Researcher: The target is prefoldin subunit 4 from Saccharomycetales: MDLLPEGKKNNTQVSFEDQQKINEFSKLIMRKDSLELELAKQRQEKEYLEDVSLEIELLDEEELVQYKIGDLFMLMKQSEVVEQLEKDSEIIDKTIDELESKESDLDGRLSELKTALYAKFGDNINLER

The starting binder is a nanobody: ELQLVESGGGLVQAGGSLTVSCAASGFRSYFYSMGWSRQAPGKERELVAGIFFYGQTDHADTVKGRFTISRDNAKNTLYLQMNSLKPEDTAMYYCARWHTILNLDLPADYWGQGTQVTVSG

Here is the predicted structure of the unmutated complex.
């Protein structure tokens, strides 16, 4: 983040309060980047569950579903698998909702900081990524 | 980044017990089928225990009654409790992940680095 573009004079002094806002902005950008990575992981796992659910929906409720790894396996009724997938989907949806809420809060605070810093420094600061 | 990290291996006397664990990161282990395989020198890798995404388990006949697989969903960690150990249980023990795909026998898509279990006597 740059306060003074090359070749411009700026008579506006950077106060301690301004420095605090700039520091907070940088920290929140890093936090948002981490949140986006976590959201991507959660959304990928949700897509996995949706793919499994599509396969299961093709079977009758009373049909036995085989899950196999090597020579080991189990059998479950389709309805029991659906119930478990619904529970797992609720866990991931709740996690995604929580992360999206945190991102919304971050975006709100980032917008406030942008407004305040641009109002004071104008084109002498660059807060764009 | 997906990781499976085994630990808890070591040297143990015949008839003894040992617990090995596998910490999973980057994914929810309980969405998948997971298992423990072992490989002794000069032998093929052998699946000894599996836990499916609903929590049901199955064990190979060679270890049934002696080994118990379990999973702690909160810690995202898989365990293998090994009792009544024999010298022929000496092997590198690997944890692995399988996709939950119906009616298909697919190979594991992720493996850990392994933990050595050595049974003397």
């Amino acid at each position: 983040m740059d306060l003074l573009p090359e070749g411009k004079k700026n008579n506006t002094q950077v106060s301690f309060e301004d420095q605090q806002k700039i520091n907070e902005f940088s920290k929140l950008i890093m936090r948002k980047d981490s949140l986006e990575l976590e959201l991507a992981k959660q959304r990928q796992e949700k897509e996995y569950l949706e793919d499994v659910s599509l396969e299961i929906e093709l079977l009758d409720e009373e049909e036995l579903v085989q899950y196999k790894i090597g020579d080991l396996f189990m059998l479950m009724k389709q309805s029991e698998v659906v119930e478990q997938l619904e529970k797992d989907s609720e866990i991931i949806d709740k996690t995604i909702d929580e992360l999206e809420s945190k991102e919304s809060d971050l975006d709100g605070r980032l917008s406030e900081l942008k407004t305040a810093l641009y109002a004071k420094f104008g084109d002498n600061i660059n807060l764009e990524r | 980044e997906l990781q499976l990290v085994e630990s808890g291996g070591g040297l143990v006397q015949a008839g003894g017990s040992l617990t090995v664990s596998c910490a999973a990161s980057g994914f929810r282990s309980y969405f998948y089928s997971m298992g423990w395989s072992r490989q002794a020198p000069g032998k093929e890798r052998e699946l000894v225990a599996g836990i499916f995404f609903y929590g049901q388990t199955d064990h190979a006949d060679t270890v049934k009654g002696r080994f118990t697989i379990s999973r702690d969903n909160a810690k995202n960690t898989l365990y293998l409790q090994m009792n009544s150990l024999k010298p022929e249980d000496t092997a590198m023990y690997y944890c692995a992940r399988w996709h939950t795909i119906l009616n298909l026998d697919l190979p594991a898509d992720y493996w850990g680095q392994g933990t050595q279990v050595t049974v003397s006597g």

Where do they meet?

Modeller: The nanobody's CDR1 loop lies against target helices, around Glu45, Tyr48 and Asp88. CDR2 covers a largely hydrophobic stretch of target strands from Tyr67 to Met76, and CDR3 reaches both regions. Numbering is sequential along each chain, with no antibody scheme. All structures and effects on binding here are computed predictions, not laboratory measurements.

Researcher: Is the H99K design worth pursuing for binding?

Modeller: Yes, it is predicted to bind better. In CDR3, both histidine and lysine rest against target Tyr48, so the contacts don't explain the gain. Lys99 becomes part of the parent sequence, the best design so far, on which each new substitution is made and judged.

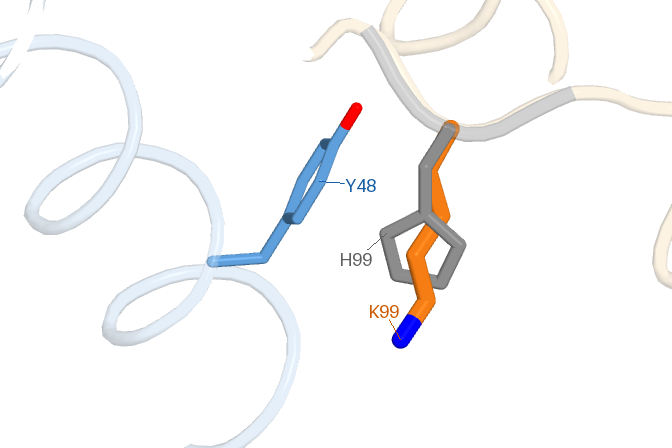
H99K beside target Tyr48, with the old side chain gray, the new one orange and the target blue. Here and below, any dashes link polar atoms that lie close in one sampled model; the text goes by what most predictions agree on, which may be fewer bonds.

Researcher: Were the binder to carry F27T, how would it fare?

Modeller: Likely worse than the parent sequence. Phe27 in CDR1 only grazes target Glu45, whereas threonine hydrogen-bonds to it. That bond apparently cannot make up for losing the ring, which may support the loop.

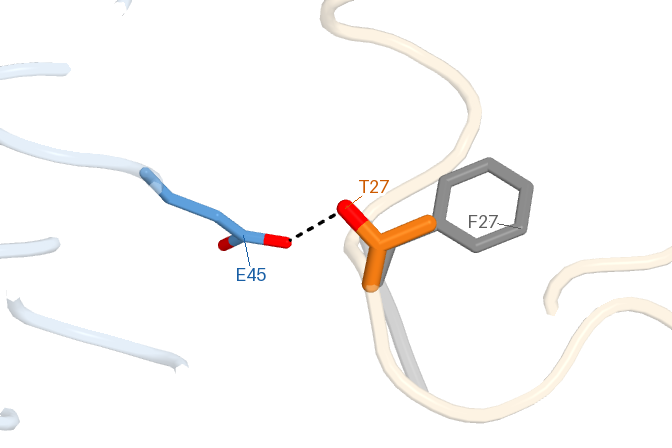
F27T beside target Glu45.

Researcher: Is the interaction likely to be reinforced by F27H?

Modeller: No, it is predicted to be greatly undermined. The design has no reliable placement on the target, and Phe27's faint contact with target Glu45 hardly explains so large a drop.

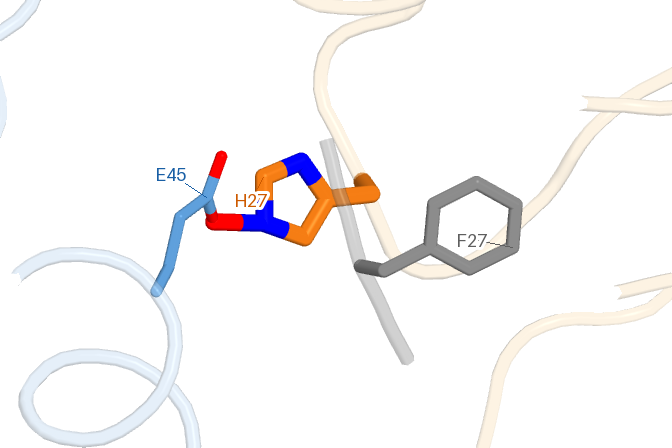
F27H with target Glu45.

Researcher: Is F31K worth pursuing?

Modeller: No, its predicted binding is far worse. Phe31 in CDR1 lies against target Glu45, Leu49 and Asp88. Lysine might seem suited to those acids, yet no dependable pose emerges, suggesting that this spot needs nonpolar packing.

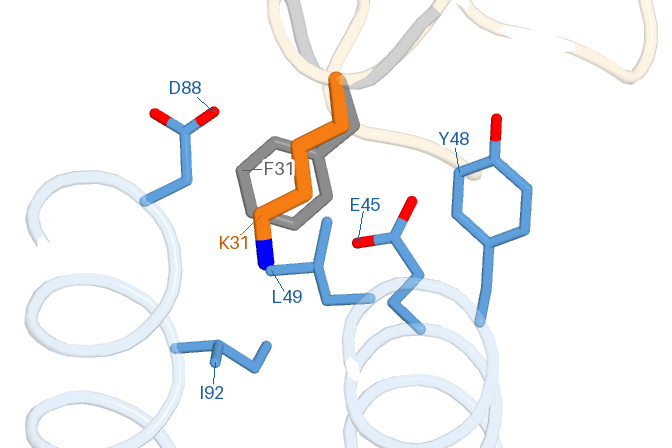
F31K overlaid on the parent pose, with target Glu45, Tyr48, Leu49, Asp88 and Ile92.

Researcher: How would a binder carrying Y32K fare?

Modeller: Far worse, by prediction. Tyr32 in CDR1 leans on target Tyr48, and with lysine the binding arrangement is uncertain. A flexible, charged chain probably cannot replace the contact between aromatic side chains.

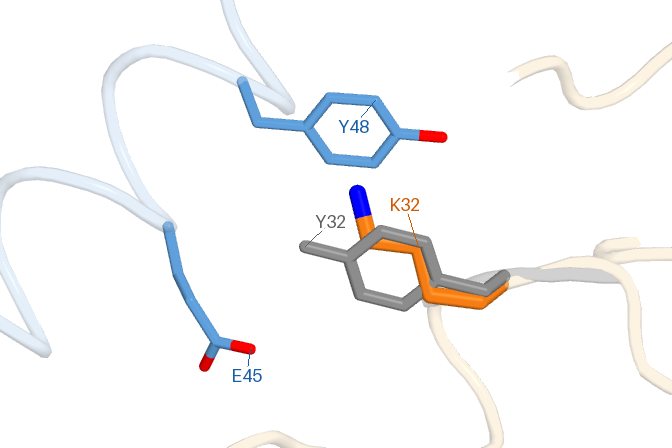
Y32K overlaid on the parent pose, with target Glu45 and Tyr48.

Researcher: Is Y30L likely to strengthen the interaction?

Modeller: No, it is expected to weaken it. Tyr30 in CDR1 brushes target Asp88 and Ile91, while leucine brushes only Asp88. Such marginal contacts say little about the cause.

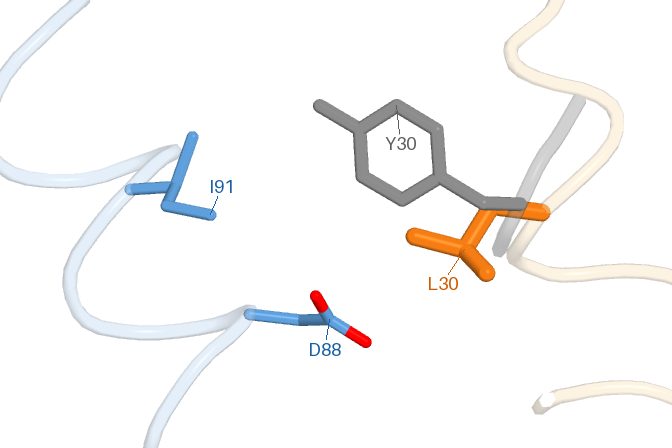
Y30L near target Asp88 and Ile91.

Researcher: Does W98M merit pursuing?

Modeller: No, modelled binding is worse. Trp98 in CDR3 sits against target Ile69, and so does methionine. The broad, rigid ring may cover that hydrophobic side chain better, or brace the loop.

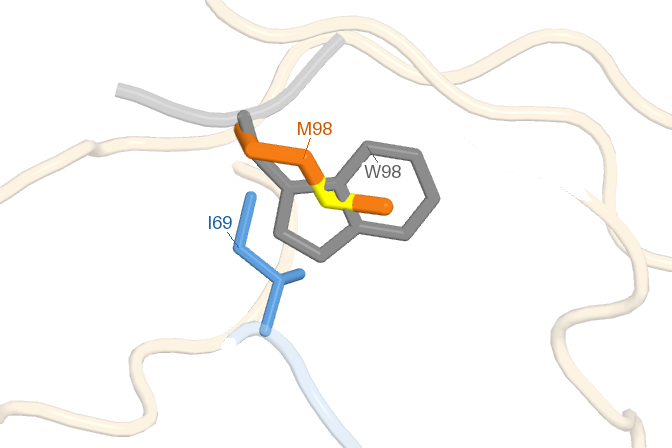
W98M beside target Ile69.

Researcher: With Y32S, how would the binder compare?

Modeller: It is predicted to fall far below the parent sequence, with no trustworthy pose. Serine keeps a hydroxyl but is presumably too short to stand in for the ring against target Tyr48.

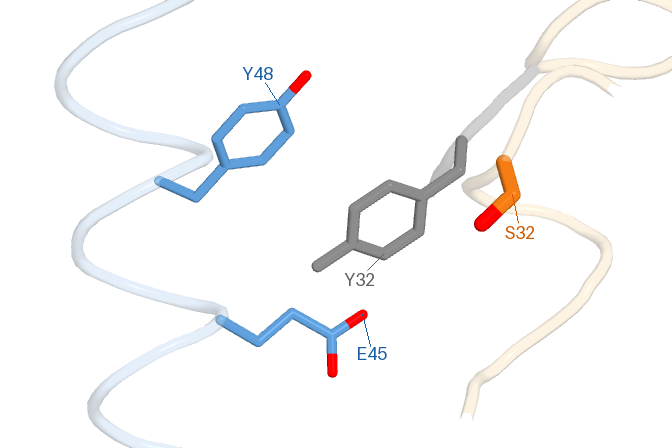
Y32S with target Glu45 and Tyr48.

Researcher: Would F27Y reinforce the interaction?

Modeller: No, the prediction is weaker binding. Tyrosine skims target Glu45 as phenylalanine does, and binder Asp105 gains a hydrogen bond to the backbone of target Gly70. Threonine, histidine and tyrosine are all more polar than Phe27, so a fully nonpolar ring may best support CDR1.

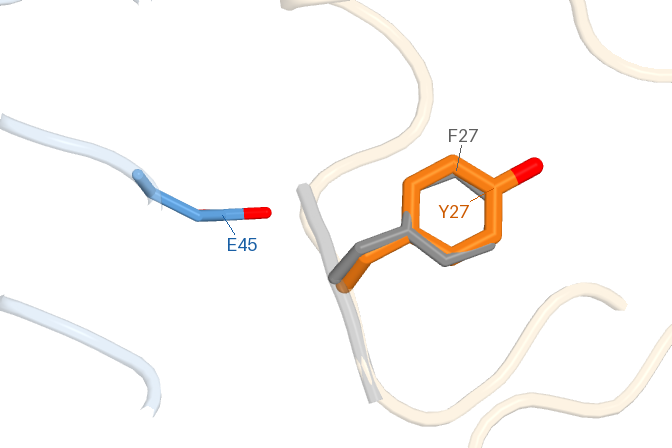
F27Y near target Glu45.

Researcher: Is the I101A design worth pursuing?

Modeller: Yes, it is expected to bind better. Ile101 in CDR3 lightly touches target Glu55 and Tyr67, and alanine brushes these plus Gln66. Binder Thr100 now meets target Val52, and binder Asp105 hydrogen-bonds to the target's Gly70 backbone. Removing a branched side chain may let the loop settle. Ala101 enters the parent sequence.

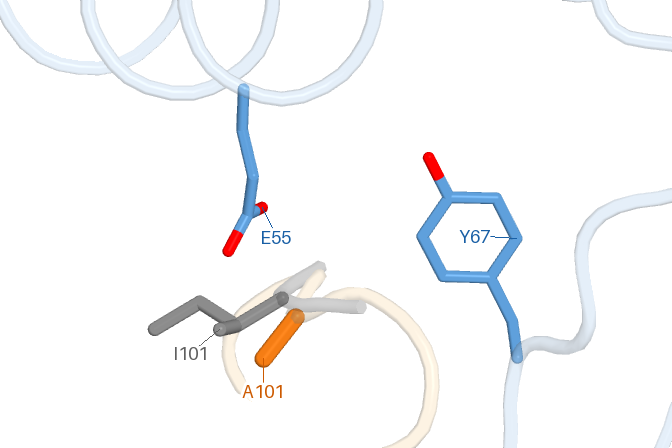
I101A with target Glu55 and Tyr67.

Researcher: Were that design to carry A101Y, how would it fare?

Modeller: Better again, by prediction. Where alanine hardly reaches the target, tyrosine lies along its helix at Tyr48, Val52 and Glu55. Binder Phe31 adds contact with target Ile92, and binder Tyr32 hydrogen-bonds to target Glu45. In exchange, target Tyr48 loses hydrogen bonds to the binder's Phe31 backbone and Thr100 side chain, and Thr100 leaves target Val52. Since both alanine and tyrosine improve on isoleucine, shape probably matters more than size here. Tyr101 is carried forward.

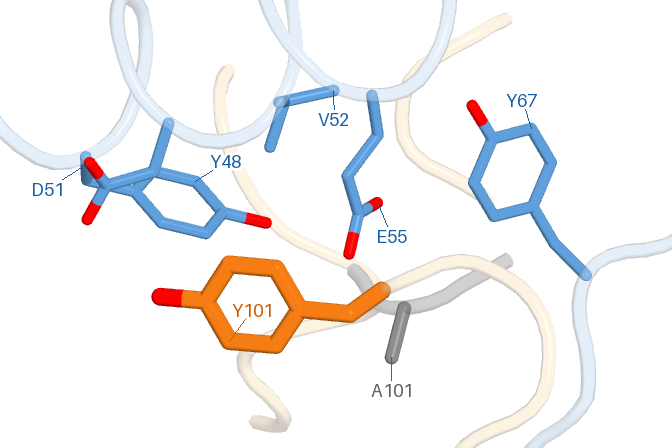
A101Y among target Tyr48, Asp51, Val52, Glu55 and Tyr67.

Researcher: Is F31L likely to reinforce the interaction?

Modeller: No, predicted binding stays about the same. Leucine keeps phenylalanine's contacts with target Glu45, Leu49 and Asp88, loses Ile92, and hydrogen-bonds through its backbone to Tyr48. Other packing shifts too, with binder Phe53 replacing Tyr54 against target Met74. Given the lysine result, hydrophobic bulk seems to count more than aromaticity. The parent sequence keeps Phe31.

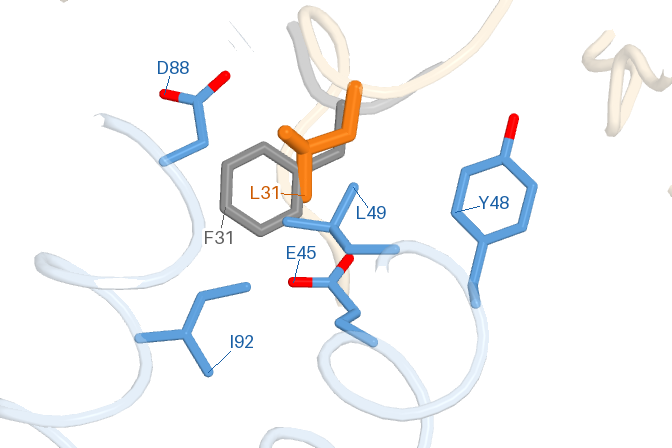
F31L among target Glu45, Tyr48, Leu49, Asp88 and Ile92.

Researcher: Is Y32L worth taking up?

Modeller: No, it is predicted to bind far worse. Tyr32 now offers both a hydrogen bond to target Glu45 and packing against Tyr48, while the leucine design cannot be placed with confidence. Lysine, serine and leucine together suggest that charge, a hydroxyl or hydrophobicity alone is insufficient.

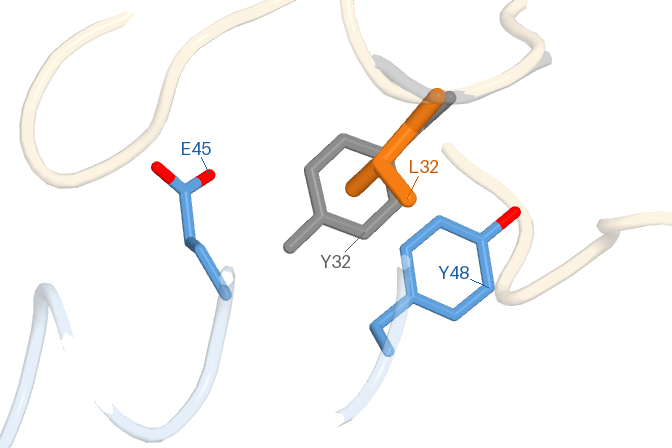
Y32L overlaid on the parent pose, with target Glu45 and Tyr48.

Researcher: How would the binder do with Y30F?

Modeller: Likely far worse than the parent sequence. Tyrosine's glancing contacts with target Asp88 and Ile91 become equally faint ones with Gln84 and Asp88. Both substitutions here remove the hydroxyl, which may therefore matter, but the contacts don't explain the size of this loss.

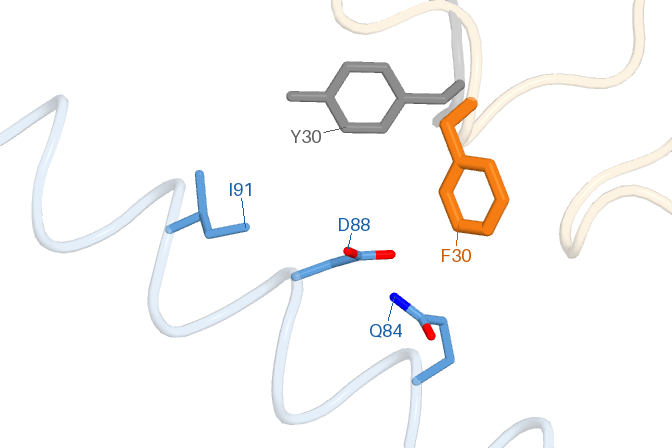
Y30F near target Gln84, Asp88 and Ile91.

Researcher: Would R28M strengthen the interaction?

Modeller: No, it is expected to weaken it greatly. Arg28 in CDR1 hydrogen-bonds to target Gln42 and Thr95, and holds Glu45 through a salt bridge and a backbone hydrogen bond. Methionine makes no lasting contact, probably because it lacks the charge and side-chain donors. Binder Phe31 also shifts from target Glu45, Asp88 and Ile92 to Tyr48, Val52 and Leu85, suggesting that arginine anchors the loop.

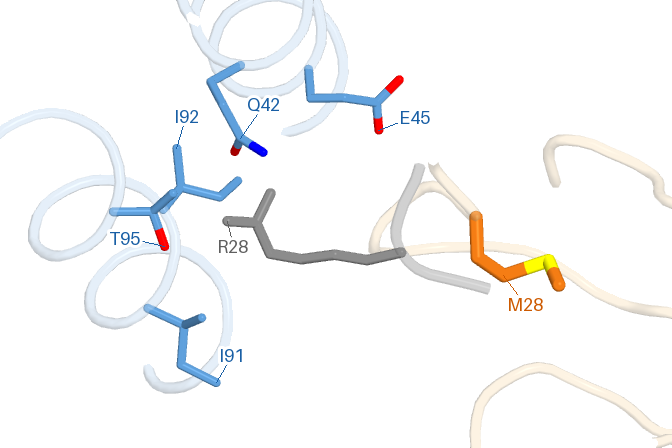
R28M among target Gln42, Glu45, Ile91, Ile92 and Thr95.

Researcher: Is M34F worth pursuing?

Modeller: No, computed binding is far worse. Either side chain at this CDR1 position scarcely reaches target Ile69. Binder Phe31 and Tyr32 gain packing on target Tyr48 and Glu45 respectively, but binder Arg28 loses its salt bridge and binder Tyr54 leaves target Tyr67 and Met74. The bulkier ring may disturb the loops from within.

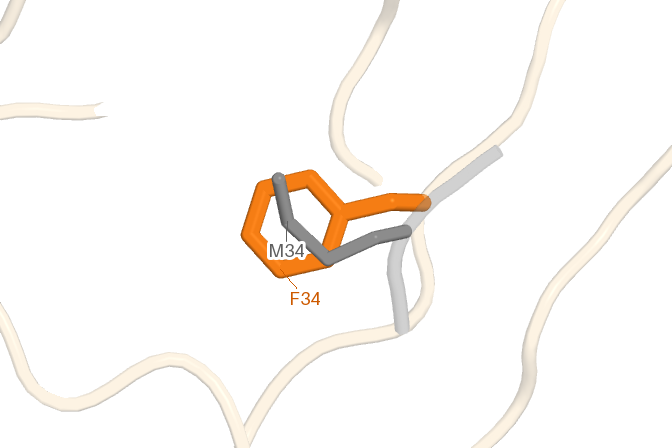
M34F in close-up, with no target residue near enough to draw.

Researcher: Were the binder to carry L102Q, how would it compare?

Modeller: Likely far worse. Leu102 in CDR3 nestles among target Glu55, Ile56, Val65 and Tyr67, with its backbone hydrogen-bonded to Glu55. The glutamine design has no convincing pose, plausibly because a polar amide suits this mostly greasy patch poorly.

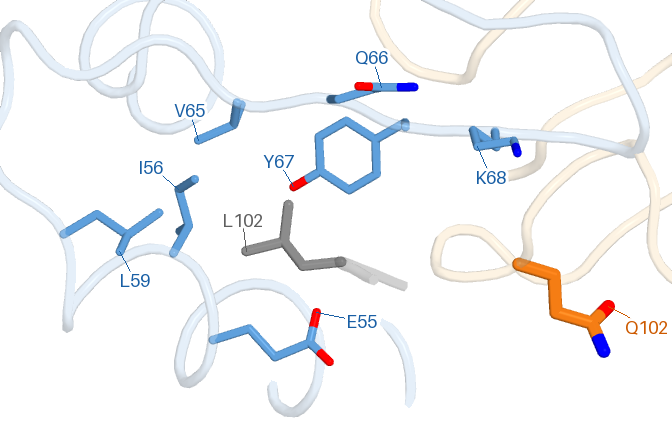
L102Q overlaid on the parent pose, with target residues including Glu55, Ile56, Val65 and Tyr67.

Researcher: Is the interaction likely to be reinforced by Q56R?

Modeller: No, it is predicted to be severely undermined. Gln56 in CDR2 rests on target Met74, and arginine leaves the binder's placement unresolved. Its length and charge may be hard to accommodate against that hydrophobic strand.

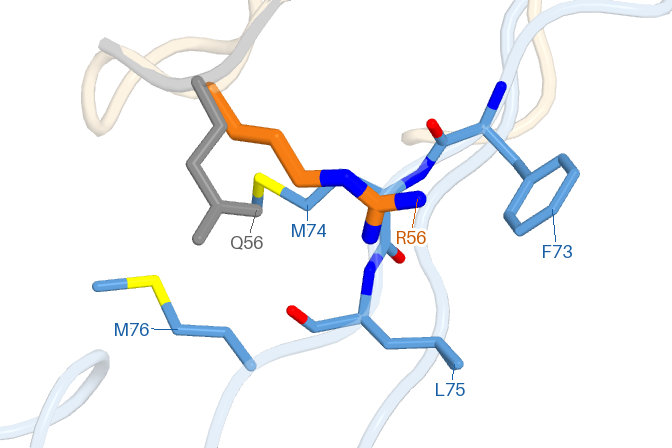
Q56R overlaid on the parent pose, with target Phe73, Met74, Leu75 and Met76.

Researcher: Which design comes out best overall?

Modeller: H99K+I101Y, which is predicted to bind far better than the start, with moderate confidence in its interface. Its sequence is: ELQLVESGGGLVQAGGSLTVSCAASGFRSYFYSMGWSRQAPGKERELVAGIFFYGQTDHADTVKGRFTISRDNAKNTLYLQMNSLKPEDTAMYYCARWKTYLNLDLPADYWGQGTQVTVSG

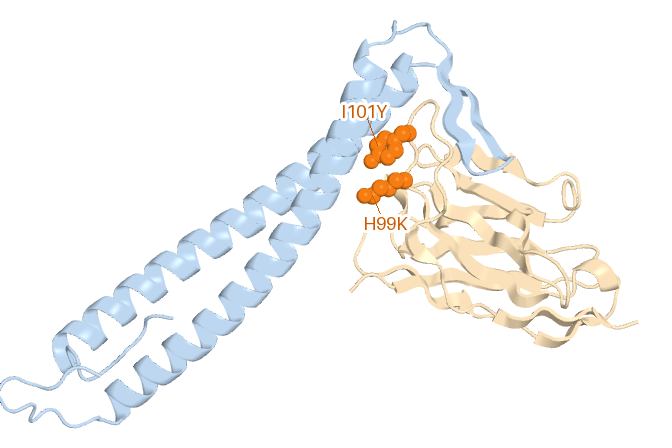
The final complex, with the target pale blue, the binder pale orange and side chains that differ from the start as orange spheres.

Researcher: What does this target want from a binder?

Modeller: On the helices, the predictions favor binder Arg28 for charge and hydrogen bonds around target Glu45, a hydrophobic phenylalanine or leucine at 31 against target Leu49, and binder Tyr32 spanning target Glu45 and Tyr48. In CDR3, they favor Lys99 on target Tyr48, Tyr101 along the same helix, and nonpolar Leu102 between helix and strand.

On the strands, they prefer the large ring of binder Trp98 at target Ile69 and neutral Gln56 at target Met74. The binder's aromatic Phe52, Phe53 and Tyr54 cover much of this surface, though no substitution tests them.

They argue against charge at binder positions 31 and 56, a polar amide at 102, extra bulk at 34, and replacing Arg28 or Tyr32. They also favor keeping the binder's Phe27 and Tyr30, even though both make little contact with the target.